Side-chain requirements of a minibinder for a Campylobacter plasmid stabilization protein

The site considered here, on a plasmid stabilization system protein from Campylobacter, mixes aliphatic and aromatic side chains with lysines and aspartates. A binder must cover the nonpolar surface without depriving the neighbouring charges of water or partners.

The target sequence, possibly one domain of the protein, is: MKIVESDKFKKELNNILAFIAKDSVSAKNYFSKSLKDAILCIDNMPYKFRKSTLFNDENIRDFIFKKYVIPYYIDSKNNKILLITIYKNNLVK

The starting 67-residue minibinder is: QSSSLLSPAQQARLIRYFKLFIKAQDGESQEQLEEELEGEGGLTIEEMYKEMDELLEQLFERLQQQQ

The two are predicted to dock like this:
């Protein structure tokens, strides 16, 4: 399936990367690469991850990456996965 | 659940916008996309993107405030 990034996902990720880069550019680069690699797991088995608690829809799932949550939408008819956003879940430590 | 983040109608509209956003990225013409949006009350593509962003901001800001 093909990964499509929403404008909100791009904006929020840029904000996270900018925050990390204030401490260390190397940490930002590692986070960015690690996230890119982790997102490939979504493409491989999109229904593997838990149903999102936000949307009550079987086609919207939550991917957990470190302390972040990435809700995504599965459009199996068009063979696409939309990354909706990325946010830090304060309940996941 | 008592502090519903989006109404069922808002959630349904947001998911429809996800489908249209995917079609737009897939190269569907602006004319076809706006024809589908006319069935939704006559939004332009730009108004759709704006409302999509607003609904997502509302949803995720409420999450931060709850916990």
């Amino acid at each position: 399936m093909k990964i499509v990034e929403s404008d909100k996902f791009k904006k929020e990720l840029n904000n996270i990367l900018a925050f990390i880069a204030k401490d260390s550019v190397s940490a930002k680069n590692y986070f960015s690469k690690s996230l890119k690699d982790a997102i490939l797991c979504i493409d491989n088995m999109p229904y593997k991850f838990r149903k999102s608690t936000l949307f009550n829809d079987e086609n919207i799932r939550d991917f957990i990456f470190k302390k972040y949550v990435i809700p995504y939408y599965i459009d199996s008819k068009n063979n696409k996965i939309l990354l909706i956003t990325i946010y830090k879940n304060n309940l996941v430590k | 659940q008592s502090s519903s983040l989006l109404s069922p109608a808002q959630q349904a509209r947001l998911i429809r916008y996800f489908k249209l956003f995917i079609k737009a990225q897939d190269g569907e013409s602006q004319e076809q996309l706006e024809e589908e949006l006319e069935g939704e009350g006559g939004l332009t593509i730009e108004e759709m993107y704006k409302e999509m962003d607003e609904l997502l901001e509302q949803l995720f800001e409420r999450l931060q405030q709850q916990q």

All structures and binding outcomes described here are computed, and none is measured. Binder helix 1 lies across the target's strands and adjoining loops, while helix 3 meets target Lys8 and loop residues including Leu54 and Tyr87. Each mutant is made from, and compared with, the best binder so far, called the baseline.

Leu63Ile alters a helix 3 leucine that touches target Leu54 and Tyr87. Predicted affinity is essentially unchanged, and the starting design remains the baseline. Isoleucine keeps only Leu54, suggesting that this particular Tyr87 contact contributes little.

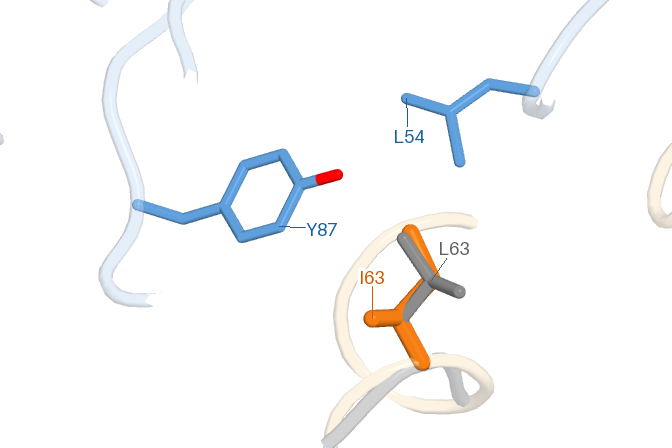
Leu63Ile, with the old side chain gray, the new one orange, and target Leu54 and Tyr87 blue. Throughout, dashed lines are the polar contacts of just the one model drawn; the text counts only contacts that most of the models share.

Phe18Ile + Gln25Ile changes helix 1, where Phe18 sits among target Phe55, Tyr73, Leu82 and Ile84, and Gln25 meets Val4. The mutant ranks far worse. It cannot be placed reliably on the target, perhaps because isoleucine fails to span the ring's hydrophobic patch, although either mutation could be responsible.

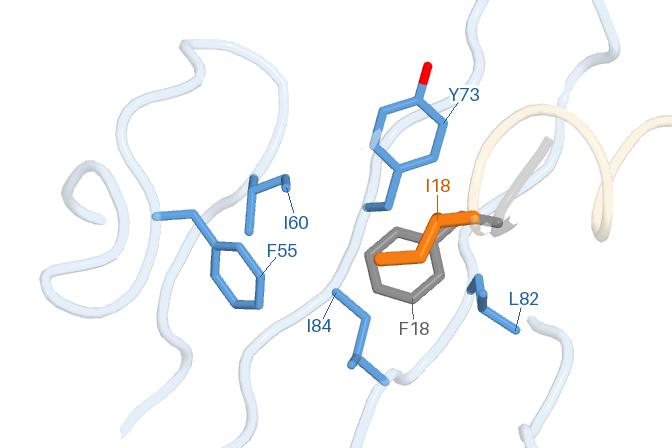
Phe18Ile with target Phe55, Ile60, Tyr73, Leu82 and Ile84.

Leu56Trp + Leu59Val replaces two helix 3 leucines, the first against target Lys8 and Ile84, the second against Leu54 and Phe55. The modelled interface deteriorates. Tryptophan reaches target Phe55, Pro71, Ile84 and Thr85, but binder positions 18 and 59 both lose Phe55, so the bulky ring and shorter valine may disturb existing packing.

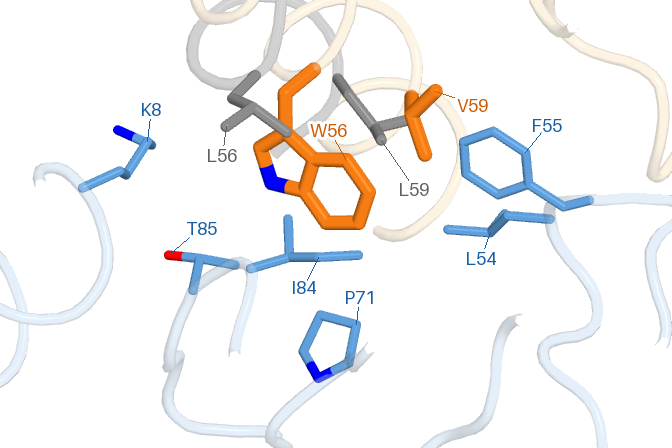
Leu56Trp + Leu59Val among target Lys8, Leu54, Phe55 and Ile84.

Phe60Met removes a helix 3 ring that contacts target Lys8, Leu54, Pro71, Thr85 and Tyr87. This mutant is predicted to bind more tightly and becomes the baseline. Methionine retains only Tyr87, while binder Gln11 gains a hydrogen bond to the backbone of target Asn56. A flexible side chain may let the helices settle better.

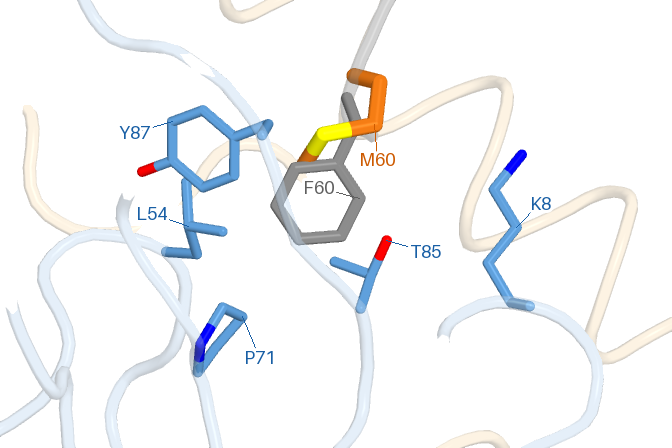
Phe60Met beside target Lys8, Leu54, Pro71, Thr85 and Tyr87.

Ser3Leu + Phe18Met changes a loop serine with no lasting contact and the ring bridging target Phe55, Tyr73, Leu82 and Ile84. Predicted affinity decreases. Leu3 only grazes target Thr53 and Leu54, and Met18 loses Phe55, which seems the likelier cause.

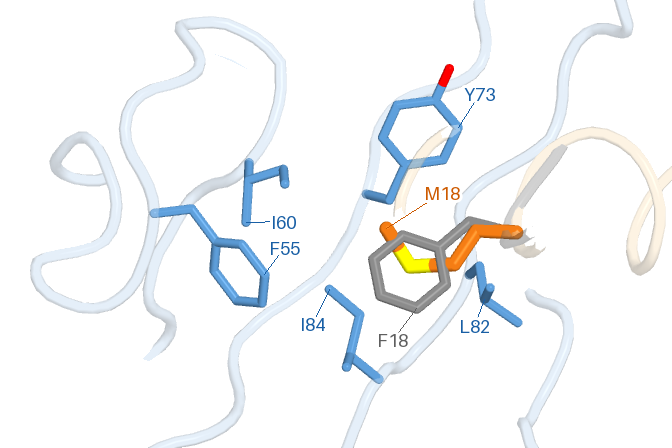
Phe18Met against target Phe55, Tyr73, Leu82 and Ile84.

Ala9Glu + Leu59Met involves a helix 1 alanine outside the interface and the leucine resting on target Leu54 and Phe55. The pair outperforms the baseline in silico and is carried forward. Met59 keeps the same partners and Glu9 finds none, so the contacts leave the gain unexplained.

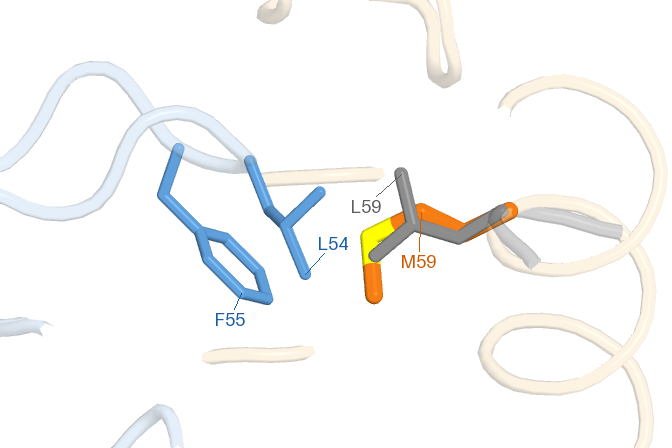
Leu59Met with target Leu54 and Phe55.

Gln11Lys + Phe21Leu + Leu63Tyr spans both helices. Binder Gln11 touches target Phe55 and bonds to the Asn56 backbone, Phe21 covers target Val4, Ser6, Asp7 and Leu82, and Leu63 meets target Leu54 and Tyr87. The mutant is predicted to bind more weakly. Lys11 bonds to the target backbone and forms a salt bridge with target Asp57, and Tyr63 touches target Thr53 and Leu54, but Leu21 disengages. That loss plausibly outweighs the polar gains.

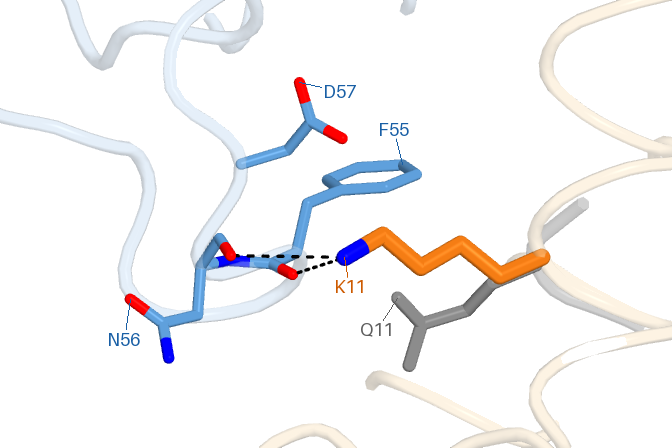
Gln11Lys near target Phe55, Asn56 and Asp57.

Leu14Phe + Phe18Met + Phe21Ala enlarges a leucine lying on target Phe55 and replaces both helix 1 rings that meet target Leu82. Predicted affinity decreases sharply. Phe14 adds target Ile84, but Met18 again loses Phe55 and Ala21 holds no stable contact. An aromatic at position 14 apparently cannot compensate for the two removed.

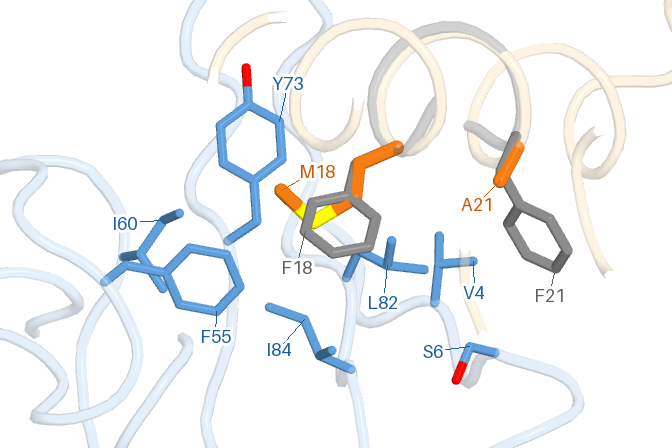
Phe18Met + Phe21Ala with target Val4, Ser6, Phe55, Tyr73 and Leu82.

Phe21Tyr + Glu57Asp + Leu63Tyr alters the ring over target Val4, Ser6, Asp7 and Leu82, a helix 3 glutamate brushing Lys8, and the leucine on Leu54 and Tyr87. The modelled interface improves, and all three mutations enter the baseline. Tyr21 preserves the ring's contacts and hydrogen-bonds to the backbone and side chain of target Asp7. Binder Asp57 and Asp53 both form salt bridges with target Lys8, while Tyr63 adds target Thr53. Adding polar bonds without sacrificing packing probably helps, though no single mutation can be credited.

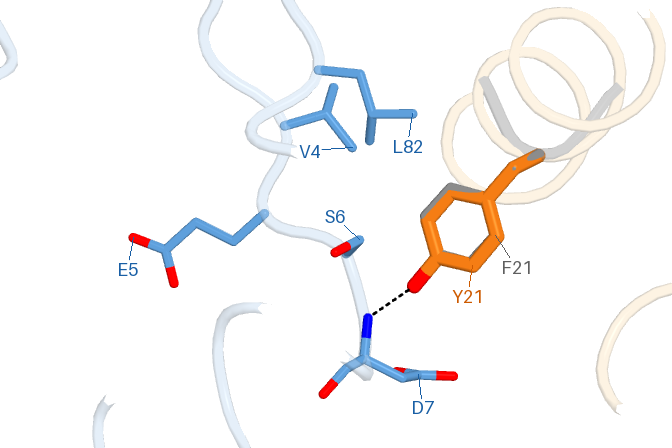
Phe21Tyr beside target Val4, Ser6, Asp7 and Leu82.

Lys19Arg + Asp26Glu lengthens two helix 1 residues, one against target Tyr73, the other paired with target Lys80. The mutant ranks about level and is not retained. Both interactions survive, as might be expected when each charge is conserved.

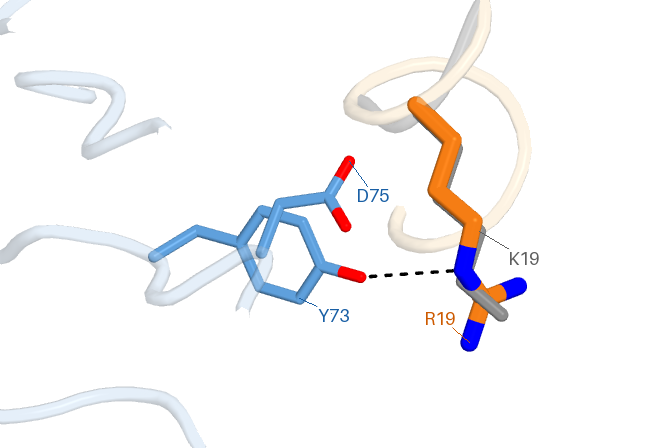
Lys19Arg with target Tyr73 and Asp75.

Ser3Ala + Lys23Glu + Asp53Phe changes two residues without persistent contacts and an aspartate paired with target Lys8. It underperforms in silico. Phe53 lies against target Asp7 and Lys8 in place of the salt bridge, and Glu23 skims target Asn78. Binder Ile15 and Lys19 lose target Tyr73, and Tyr21 loses its bond to the Asp7 side chain, so the cost may be spread across the interface.

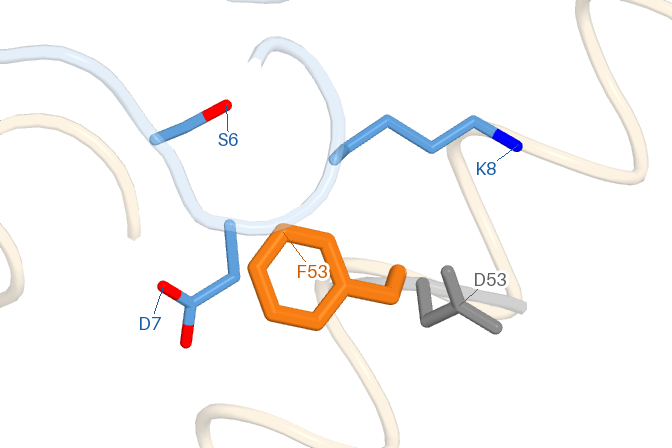
Asp53Phe near target Ser6, Asp7 and Lys8.

Gln25Asp places a charge where helix 1 touches target Val4. Predicted binding holds steady, leaving the baseline in place. Aspartate keeps the contact, which evidently does not require glutamine.

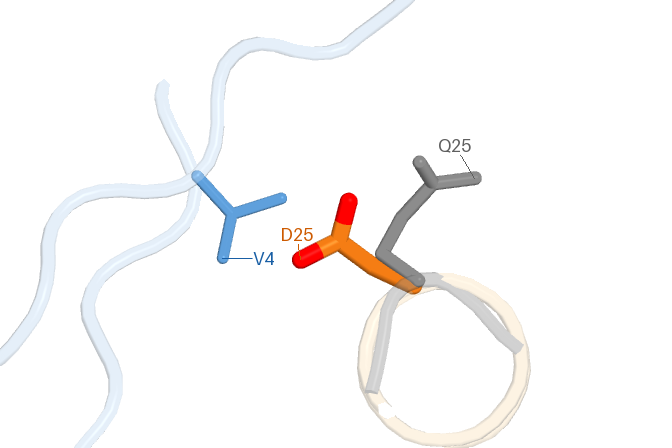
Gln25Asp beside target Val4.

Tyr21Ala + Lys23Glu removes the ring bonded to target Asp7 and reverses a charge outside the interface. The mutant ranks worse. Ala21 loses all of tyrosine's contacts, Glu23 scarcely reaches target Asn78, and binder Lys19 leaves target Tyr73. The missing ring is a likely cause, but Lys23Glu, shared with an earlier unfavourable mutant, may contribute.

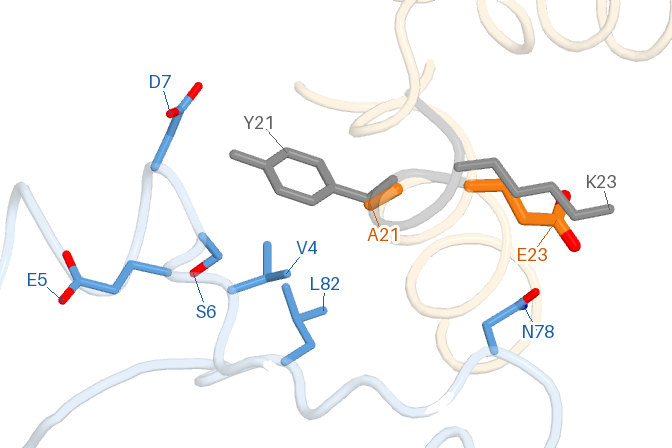
Tyr21Ala + Lys23Glu with target Val4, Ser6, Asp7, Asn78 and Leu82.

Met60Asp substitutes a carboxylate for the methionine now resting on target Leu54 and Tyr87. Binding is predicted to be much weaker. Asp60 takes over Asp53's salt bridge to target Lys8 but lies near target Glu12. Charge repulsion and lost nonpolar contact probably act together.

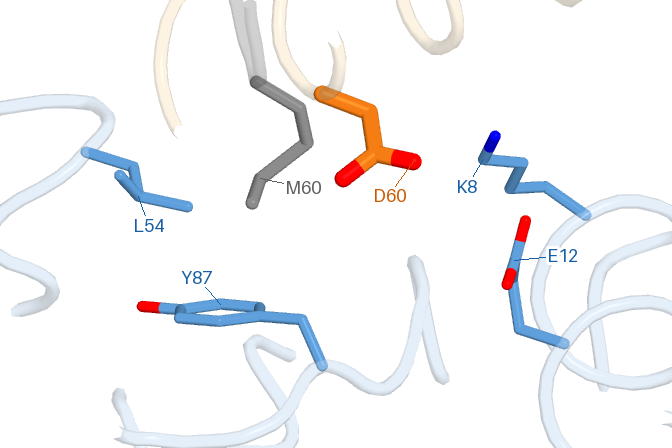
Met60Asp among target Lys8, Glu12, Leu54 and Tyr87.

Ile15Leu moves the branch of a helix 1 side chain touching target Ile60 and Tyr73. The ranking hardly moves, and isoleucine stays. Leucine loses Tyr73 while binder Phe18 gains Ile60, possibly an even exchange.

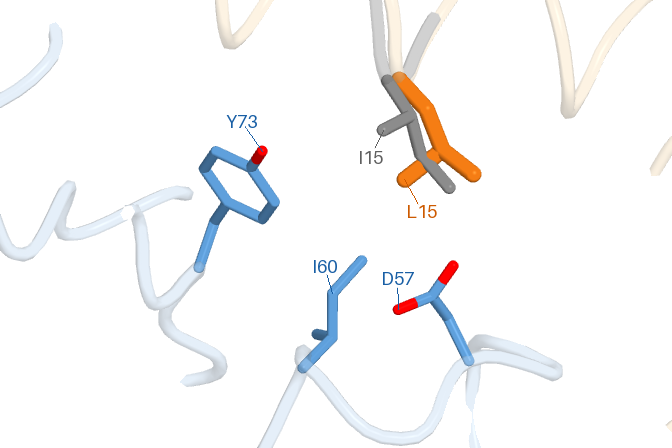
Ile15Leu with target Asp57, Ile60 and Tyr73.

Asp53Gln neutralizes one of the helix 3 partners of target Lys8. Predicted affinity is about the same, so the baseline stands. Glutamine makes only marginal contact, suggesting that binder Asp57 suffices to pair with the lysine.

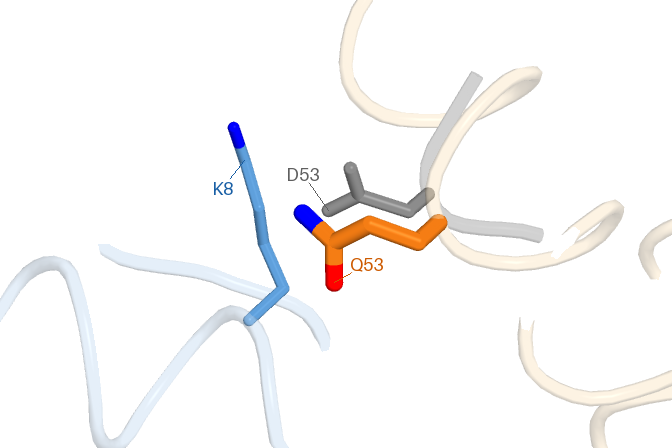
Asp53Gln beside target Lys8.

Phe18Tyr + Lys19Asn adds a hydroxyl to the ring among target Phe55, Tyr73, Leu82 and Ile84, and shortens its neighbour on Tyr73. The modelled interface deteriorates severely. The binder shifts, bringing Tyr18 to target Asn29 and Tyr30, leaving Asn19 without a partner, and separating Tyr21 from target Val4 and Asp53 from target Lys8. The hydrophobic patch may not accommodate a hydroxyl, although the two mutations are not separated.

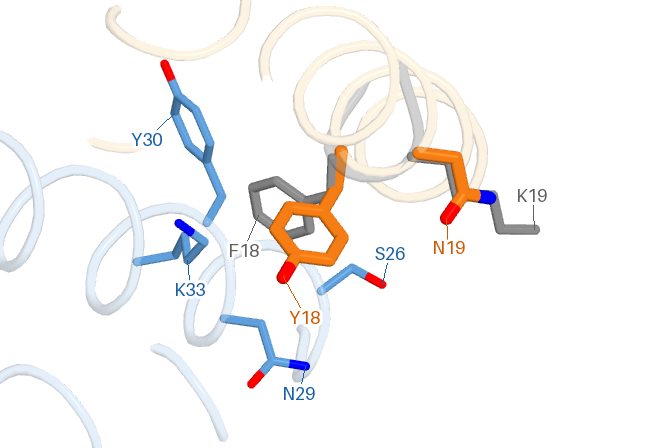
Phe18Tyr + Lys19Asn, with the old binder laid onto the new pose, near target Ser26, Asn29, Tyr30 and Lys33.

The best design overall carries Ala9Glu + Phe21Tyr + Glu57Asp + Leu59Met + Phe60Met + Leu63Tyr. It ranks far better than the starting design, and its interface is predicted with confidence.

Its sequence is: QSSSLLSPEQQARLIRYFKLYIKAQDGESQEQLEEELEGEGGLTIEEMYKEMDELLDQMMERYQQQQ

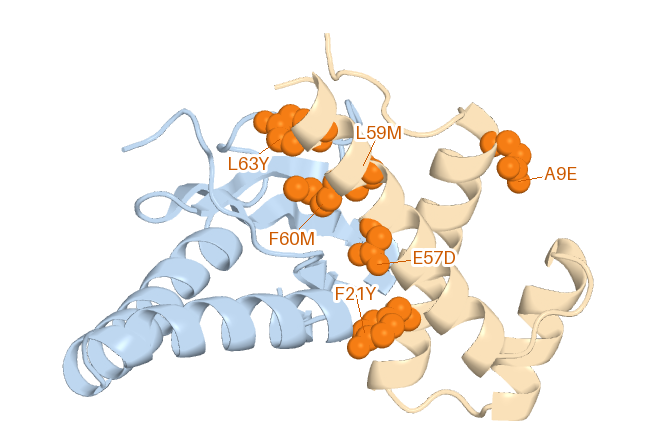
The final complex, with the target pale blue, the binder pale orange, and side chains that differ from the start as orange spheres.

The predictions favor a hydrophobic centre on helix 1, with phenylalanine at position 18 spanning target Phe55, Tyr73, Leu82 and Ile84, flanked by aliphatic residues at 14, 15 and 22. Position 21 appears to need an aromatic ring, and tyrosine also bonds to target Asp7. The preferences at 18 and 21 are consistent, but rest on combined mutations. On helix 3, the favored arrangement has leucine at 56, methionines at 59 and 60, and tyrosine at 63 over the target's nonpolar loop residues, with an aspartate available to target Lys8.

Binder positions 15, 19, 25, 26 and 53 tolerate modest substitutions without predicted benefit. The models argue against replacing Phe18, removing the ring at 21, combining a bulky residue at 56 with a small one at 59, or placing a negative charge at 60, near target Glu12.